# Substitutions in a nanobody against CutA

The target is the bacterial divalent-cation tolerance protein CutA.

Target sequence: MTGVEITLITVPTLEVGRTIADALVGERLAACVNILPGLVSIYRWEGAVEEDAEWLLIVKGAATRRAELEARVRQLHPYDEPEVLVIEVTDGSQSYLKWVLDESDVPSRE

Starting nanobody, numbered sequentially along the chain: EVQLVESGGGLVQAGGSLRLSCVASGINFNLNFMAWYRQPPGNERDWVATILGDFANYADSVKGRFTVSRDNAKNTLYLQMNSLEPEDTATYYCWDIRRKIWGQGTLVTVSS

Computed backbone of the complex, before any changes:
């Protein structure tokens, strides 16, 4: 257990993604957010197969902040049921993992 | 149905200020997920600012000069524009992110 998690978040536009990313990093709920363009989402909705172009956020942060991170994303995300999925990080570069914890495993109040 | 109407545009000298309004009409409207865009003459529509709940973000070219705010009691989104430059000349649009609705636009002309 590294104490680090990756959270995947799908957003409808780059500008929404940047705004969420800036909030999460600025509030130290995440150490880093990568924003990937070129996401093609194919899914079944109300009996039909739909296709959308979207953006993917890859959020790196401390597992101890997961609940606060998810709550903040729900406040900022324009969708009622946004895609927010958490993956535990089992191993990685020790210096990078330490940096992620140093930047995001902090008290809410400073 | 929901409609967005921008106002407050006009001619202003460089260094001046304007406050744009975007009034939403319709039943059960909220302004939690909104953006401002602008279209300079002869150019594509550019992102200006986004407000998601209580957090706002800005394009680098306007950061520190422009501020987005809302008044829920009036169903109105505002864009306060200070220290205006000729490069800010554009038609300004508000955008409802959830409903994907554009306003009609309001023209801002900044003279040098």

Every structure and binding effect described here is computed, and none has been measured.

## F55L

Q: What's F55L likely to do to binding?

A: Likely diminish it. The binder's F55, in CDR2, lies against the target's helical residues T19, D22 and A23, whereas leucine touches L76 instead. Elsewhere, the binder's N57 gains a hydrogen bond to T19 and its K100 a salt bridge to the target's D52, while its R98 loses its packing against P78. The new polar contacts apparently do not make up for the lost packing, so the starting design remains the incumbent, the best so far.

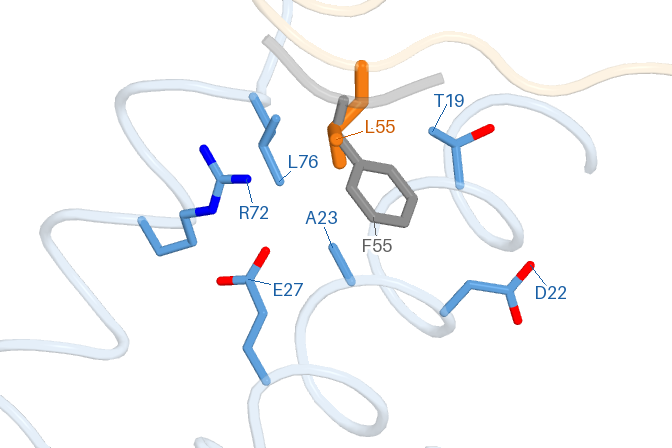
F55L near the target's T19, D22, A23 and L76, with the old side chain gray, the new one orange and target residues blue. Dashes in these pictures mark polar contacts in a single prediction; the text goes by what most predictions agree on, which may be fewer bonds.

## D54Y

Q: Is D54Y a good idea or a bad idea for binding?

A: A bad idea; predicted binding drops sharply. The binder's D54, also in CDR2, forms a salt bridge with the target's R72. Tyrosine is bulky and neutral, so it cannot supply that charge pairing. The variant has no reliable pose, which leaves its new contacts unknown.

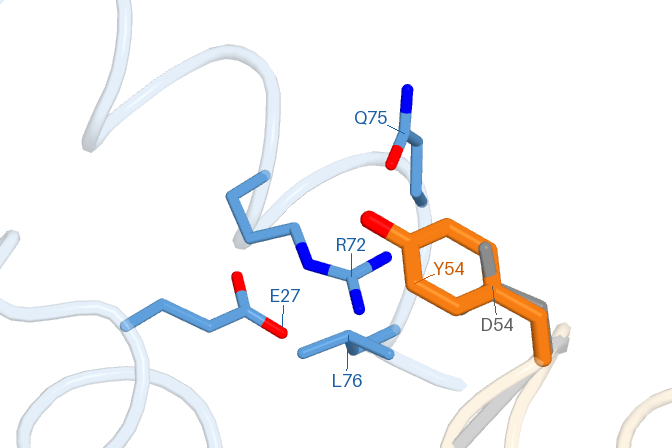
D54Y laid onto the incumbent's pose, near the target's E27, R72, Q75 and L76.

## F55K

Q: A quick check on F55K: gain, loss, or wash?

A: A large predicted loss, with no dependable placement on the target. Lysine might seem a natural partner for the target's acidic D22, but it trades a flat, nonpolar ring for a flexible, charged chain. The surface formed by T19, D22 and A23 probably suits the ring better.

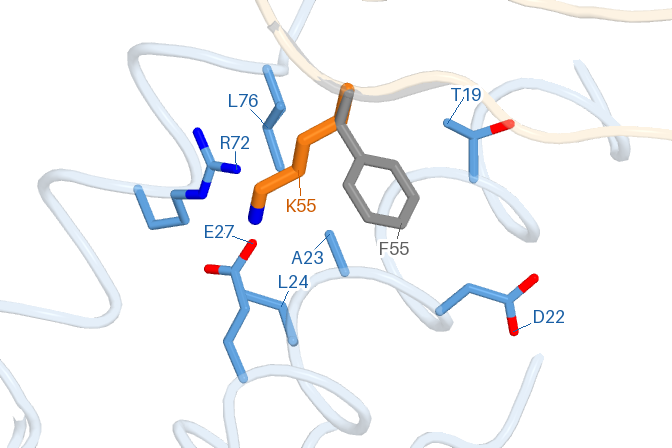
F55K overlaid on the incumbent's pose, beside the target's T19, D22, A23 and E27.

## F55W

Q: Does the F55W variant bind the target less well than the incumbent?

A: Yes, far less well in the prediction. Tryptophan keeps phenylalanine's contacts with the target's T19, D22 and A23 and also reaches E27, so the contacts alone do not explain the drop. The larger ring may fit awkwardly: touching more of the target need not mean fitting it better.

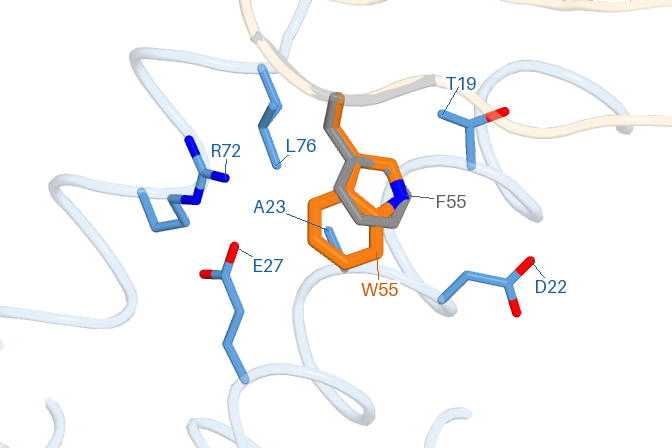
F55W beside the target's T19, D22, A23 and E27.

## F33K

Q: What is the likely effect of F33K on binding?

A: It is expected to diminish it greatly. The binder's F33, in CDR1, rests on the target's L76, H77 and P78, where a helix gives way to a loop. With lysine, the complex cannot be modelled with confidence. Losing the ring and bringing a charge to this largely nonpolar patch could both be costly.

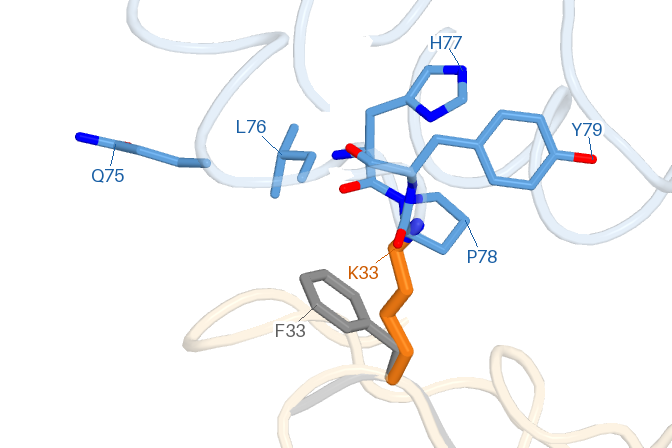
F33K superimposed on the incumbent's pose, near the target's L76, H77 and P78.

## D54G

Q: And D54G: good idea or bad idea?

A: Bad idea; computed binding falls steeply, and no trustworthy pose emerges. Glycine removes the side chain that pairs with the target's R72. Since it adds no bulk, crowding cannot be the whole story at the binder's position 54. The missing negative charge is the simplest explanation shared with D54Y.

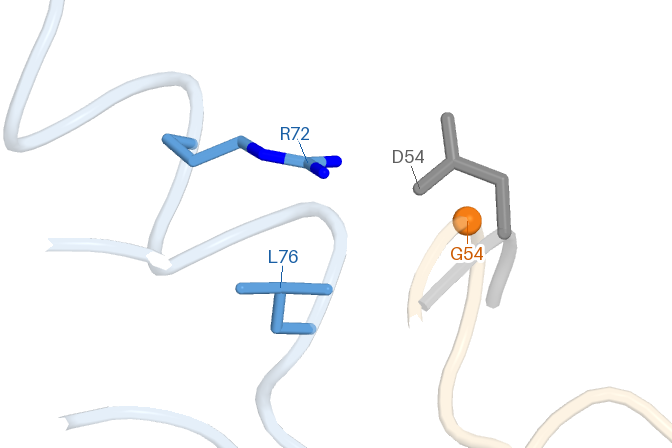
D54G laid onto the incumbent's pose, near the target's R72 and L76.

## N57H

Q: Is N57H a gain, a loss, or a wash?

A: A predicted loss. The binder's N57, in CDR2, touches the target's T19 and hydrogen-bonds to D22. Histidine spreads over R18, T19 and D22 and hydrogen-bonds to T19 instead, while the binder's F33 loses contact with L76. A larger residue here may nudge the nanobody out of its best fit.

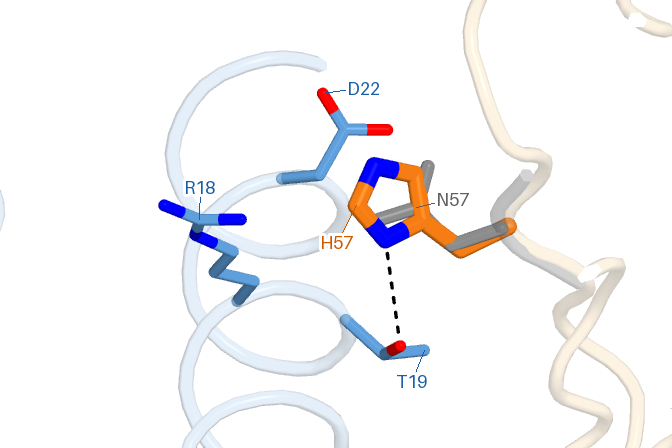
N57H beside the target's R18, T19 and D22.

## N57G

Q: Does the N57G variant bind less well than the incumbent?

A: No, it is predicted to bind better. Glycine gives up asparagine's hydrogen bond to the target's D22 and only grazes T19, so no new contact accounts for the gain. Taken with N57H, this suggests that the position prefers little bulk, or benefits from glycine's backbone freedom. N57G is carried forward as the new incumbent.

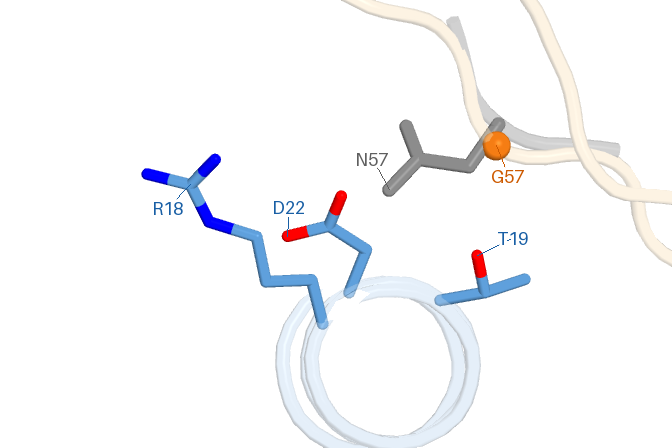
N57G next to the target's R18, T19 and D22.

## G53Y

Q: What's G53Y likely to do to binding?

A: Likely enhance it. The binder's G53, in CDR2, scarcely reaches the target's Q75, whereas tyrosine lies against that helical residue. The ring plausibly covers surface that glycine leaves unused, right beside the salt bridge between the binder's D54 and R72. The incumbent becomes N57G+G53Y.

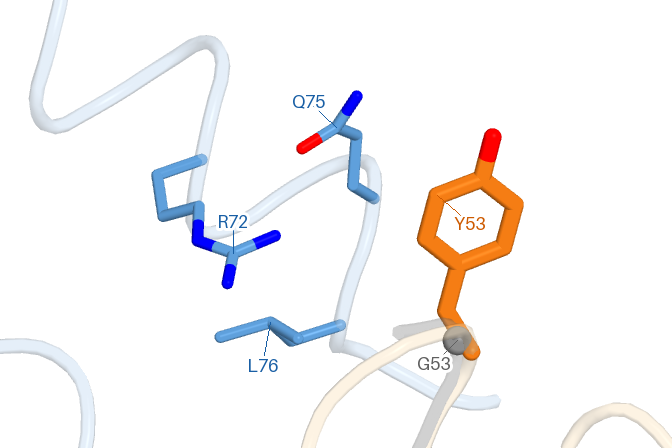
G53Y beside the target's R72, Q75 and L76.

## F29S

Q: How about F29S: good idea or bad idea for binding?

A: Neither, really. Predicted binding holds about steady. The binder's position 29 lies in CDR1, but neither phenylalanine nor serine makes lasting contact with the target. That is probably why so large a chemical change matters so little, and the incumbent keeps F29.

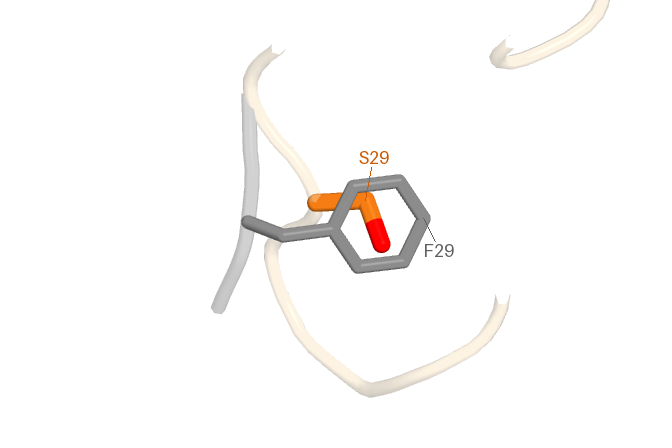
F29S, with no target residue close enough to be drawn.

## T50P

Q: A quick check on T50P: gain, loss, or wash?

A: A loss, by prediction. The binder's T50, at the start of CDR2, sits against the target's T19, while proline touches E15 instead. Proline also restricts the backbone and lacks an amide hydrogen, so it may disturb the local structure as well as giving up threonine's fit.

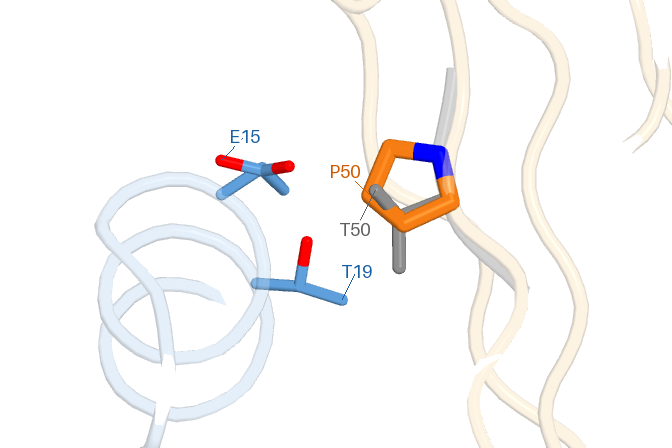
T50P near the target's E15 and T19.

## L52G

Q: Does the L52G variant bind the target less well than the incumbent?

A: Yes, it is expected to bind far less well. The binder's L52, in CDR2, nestles among the target's V16, T19, I20 and L76, a mostly hydrophobic patch between helices. Glycine has no side chain to fill that space, and the variant's placement becomes uncertain. Leucine probably serves as a central anchor.

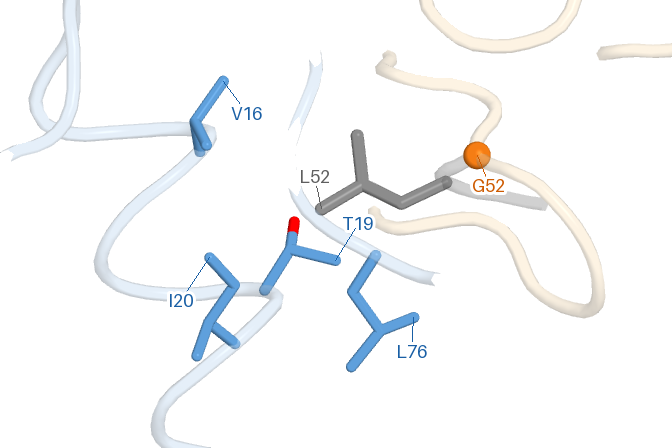
L52G among the target's V16, T19, I20 and L76.

## D54E

Q: What is D54E likely to do to binding?

A: Likely diminish it. Glutamate keeps both the negative charge and the salt bridge to the target's R72, so no lost contact explains the decline. Its extra methylene may make the pairing less well aligned or more costly to hold in place. Charge seems to matter here, and so does length.

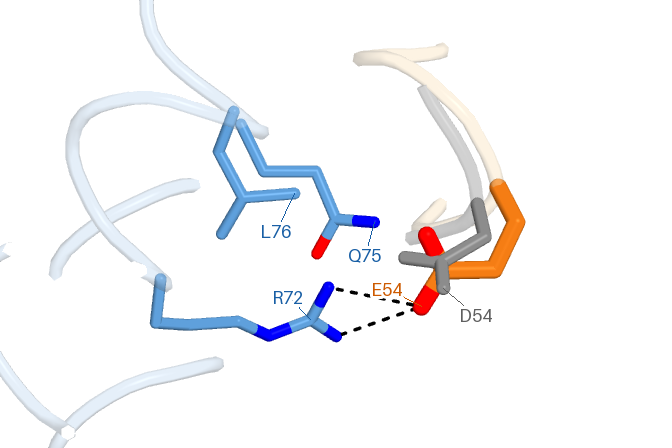
D54E beside the target's R72, Q75 and L76.

## T50H

Q: Is T50H a good idea or a bad idea for binding?

A: A bad idea; modelled binding drops a long way. Where threonine simply rests against the target's T19, histidine hydrogen-bonds to it and touches E15 and V16. Meanwhile the binder's L52 loses contact with I20, and its I97, in CDR3, loses V16. The ring appears to win its own contacts at the expense of the hydrophobic packing nearby.

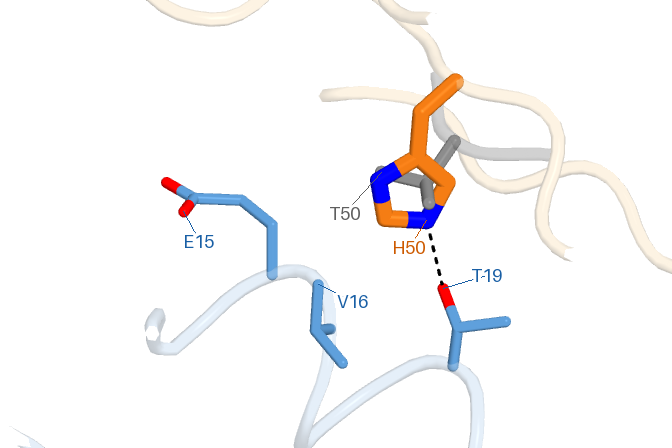
T50H near the target's E15, V16 and T19.

## F55L on N57G+G53Y

Q: With N57G+G53Y in place, is F55L a gain, a loss, or a wash?

A: A large predicted loss. This time leucine keeps the target's T19 and A23 and adds L76, but it gives up D22, and the binder's T50 no longer rests against T19. The same substitution thus makes different contacts in a different background, yet trails the incumbent in both. Phenylalanine's size and flat shape seem to suit this helix best.

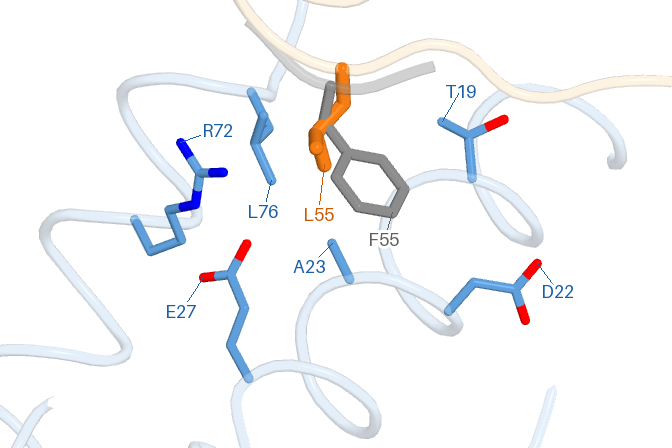
F55L near the target's T19, D22, A23 and L76.

## D54L

Q: Does the D54L variant bind less well than the incumbent?

A: Yes, much less well by prediction, and it finds no convincing pose. Leucine is branched like aspartate but has no charge to offer the target's R72. Every neutral replacement tried here fares very poorly, while glutamate at least keeps the salt bridge, which points to that bridge as an important anchor.

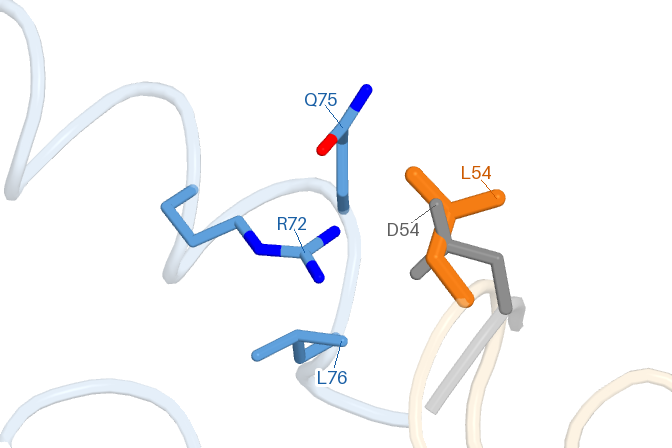
D54L overlaid on the incumbent's pose, near the target's R72, Q75 and L76.

## L52F

Q: What's L52F likely to do to binding?

A: Likely diminish it greatly, with no reliable arrangement of the complex. Phenylalanine is hydrophobic too, but its rigid ring may not fit where leucine sits among the target's V16, T19, I20 and L76. Together with L52G, this suggests a pocket that needs filling but has little room to spare.

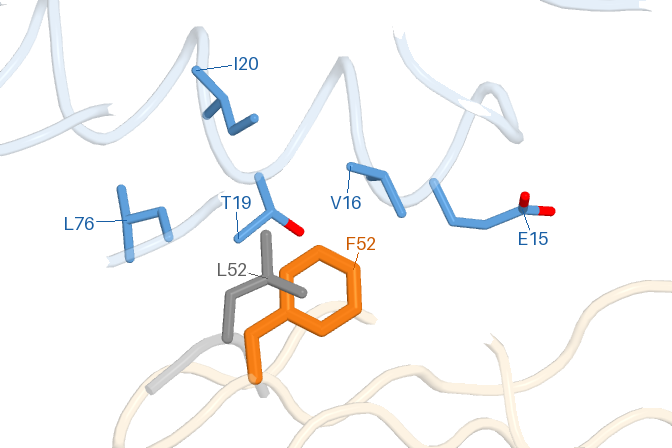
L52F among the target's E15, V16, T19, I20 and L76.

## F33I

Q: And F33I: good idea or bad idea for binding?

A: Bad idea; predicted binding falls sharply, and the pose is too uncertain to read contacts from. Isoleucine stays nonpolar but lacks the flat face that phenylalanine presents to the target's L76, H77 and P78. Since lysine also fares badly, the ring's shape probably matters beyond its hydrophobicity.

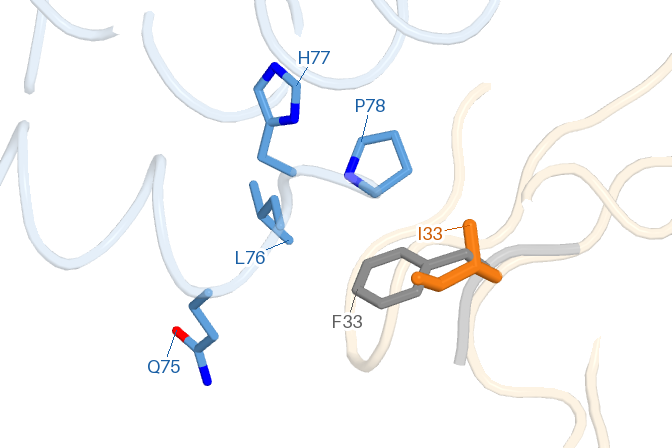
F33I near the target's Q75, L76, H77 and P78.

## The final design

The best design is N57G+G53Y. It is predicted to bind far better than the start, and its interface is modelled with confidence.

Final sequence: EVQLVESGGGLVQAGGSLRLSCVASGINFNLNFMAWYRQPPGNERDWVATILYDFAGYADSVKGRFTVSRDNAKNTLYLQMNSLEPEDTATYYCWDIRRKIWGQGTLVTVSS

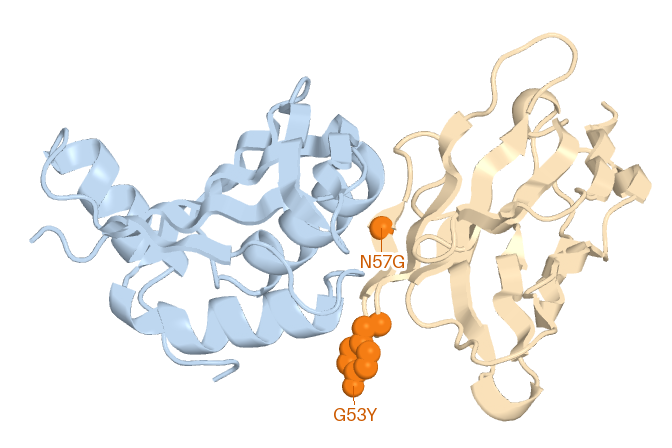
The final complex, with the target pale blue, the binder pale orange and the side chains that differ from the start as orange spheres.

## What CutA wants from a binder

The predictions favor closely fitted nonpolar side chains at the center: the binder's L52 among the target's V16, T19, I20 and L76, its F33 over L76, H77 and P78, and its F55 along T19, D22 and A23. Around them, they favor a short acid at 54 to pair with R72, a compact threonine at 50 against T19, tyrosine at 53 against Q75, and glycine at 57.

Other binder residues contribute in the final model but are untested by substitution. In the framework, W47 lies against the target's E15 and Y37 hydrogen-bonds to it. In CDR3, I97 touches V16 and P78, while R98 rests on P78, hydrogen-bonds to its backbone and forms a salt bridge with D80.

The predictions argue against neutralizing or lengthening the binder's D54, resizing L52, replacing either F33 or F55, and putting proline at 50 or histidine at 50 or 57. Added contacts are no guarantee of stronger predicted binding, especially when they come at the cost of existing packing.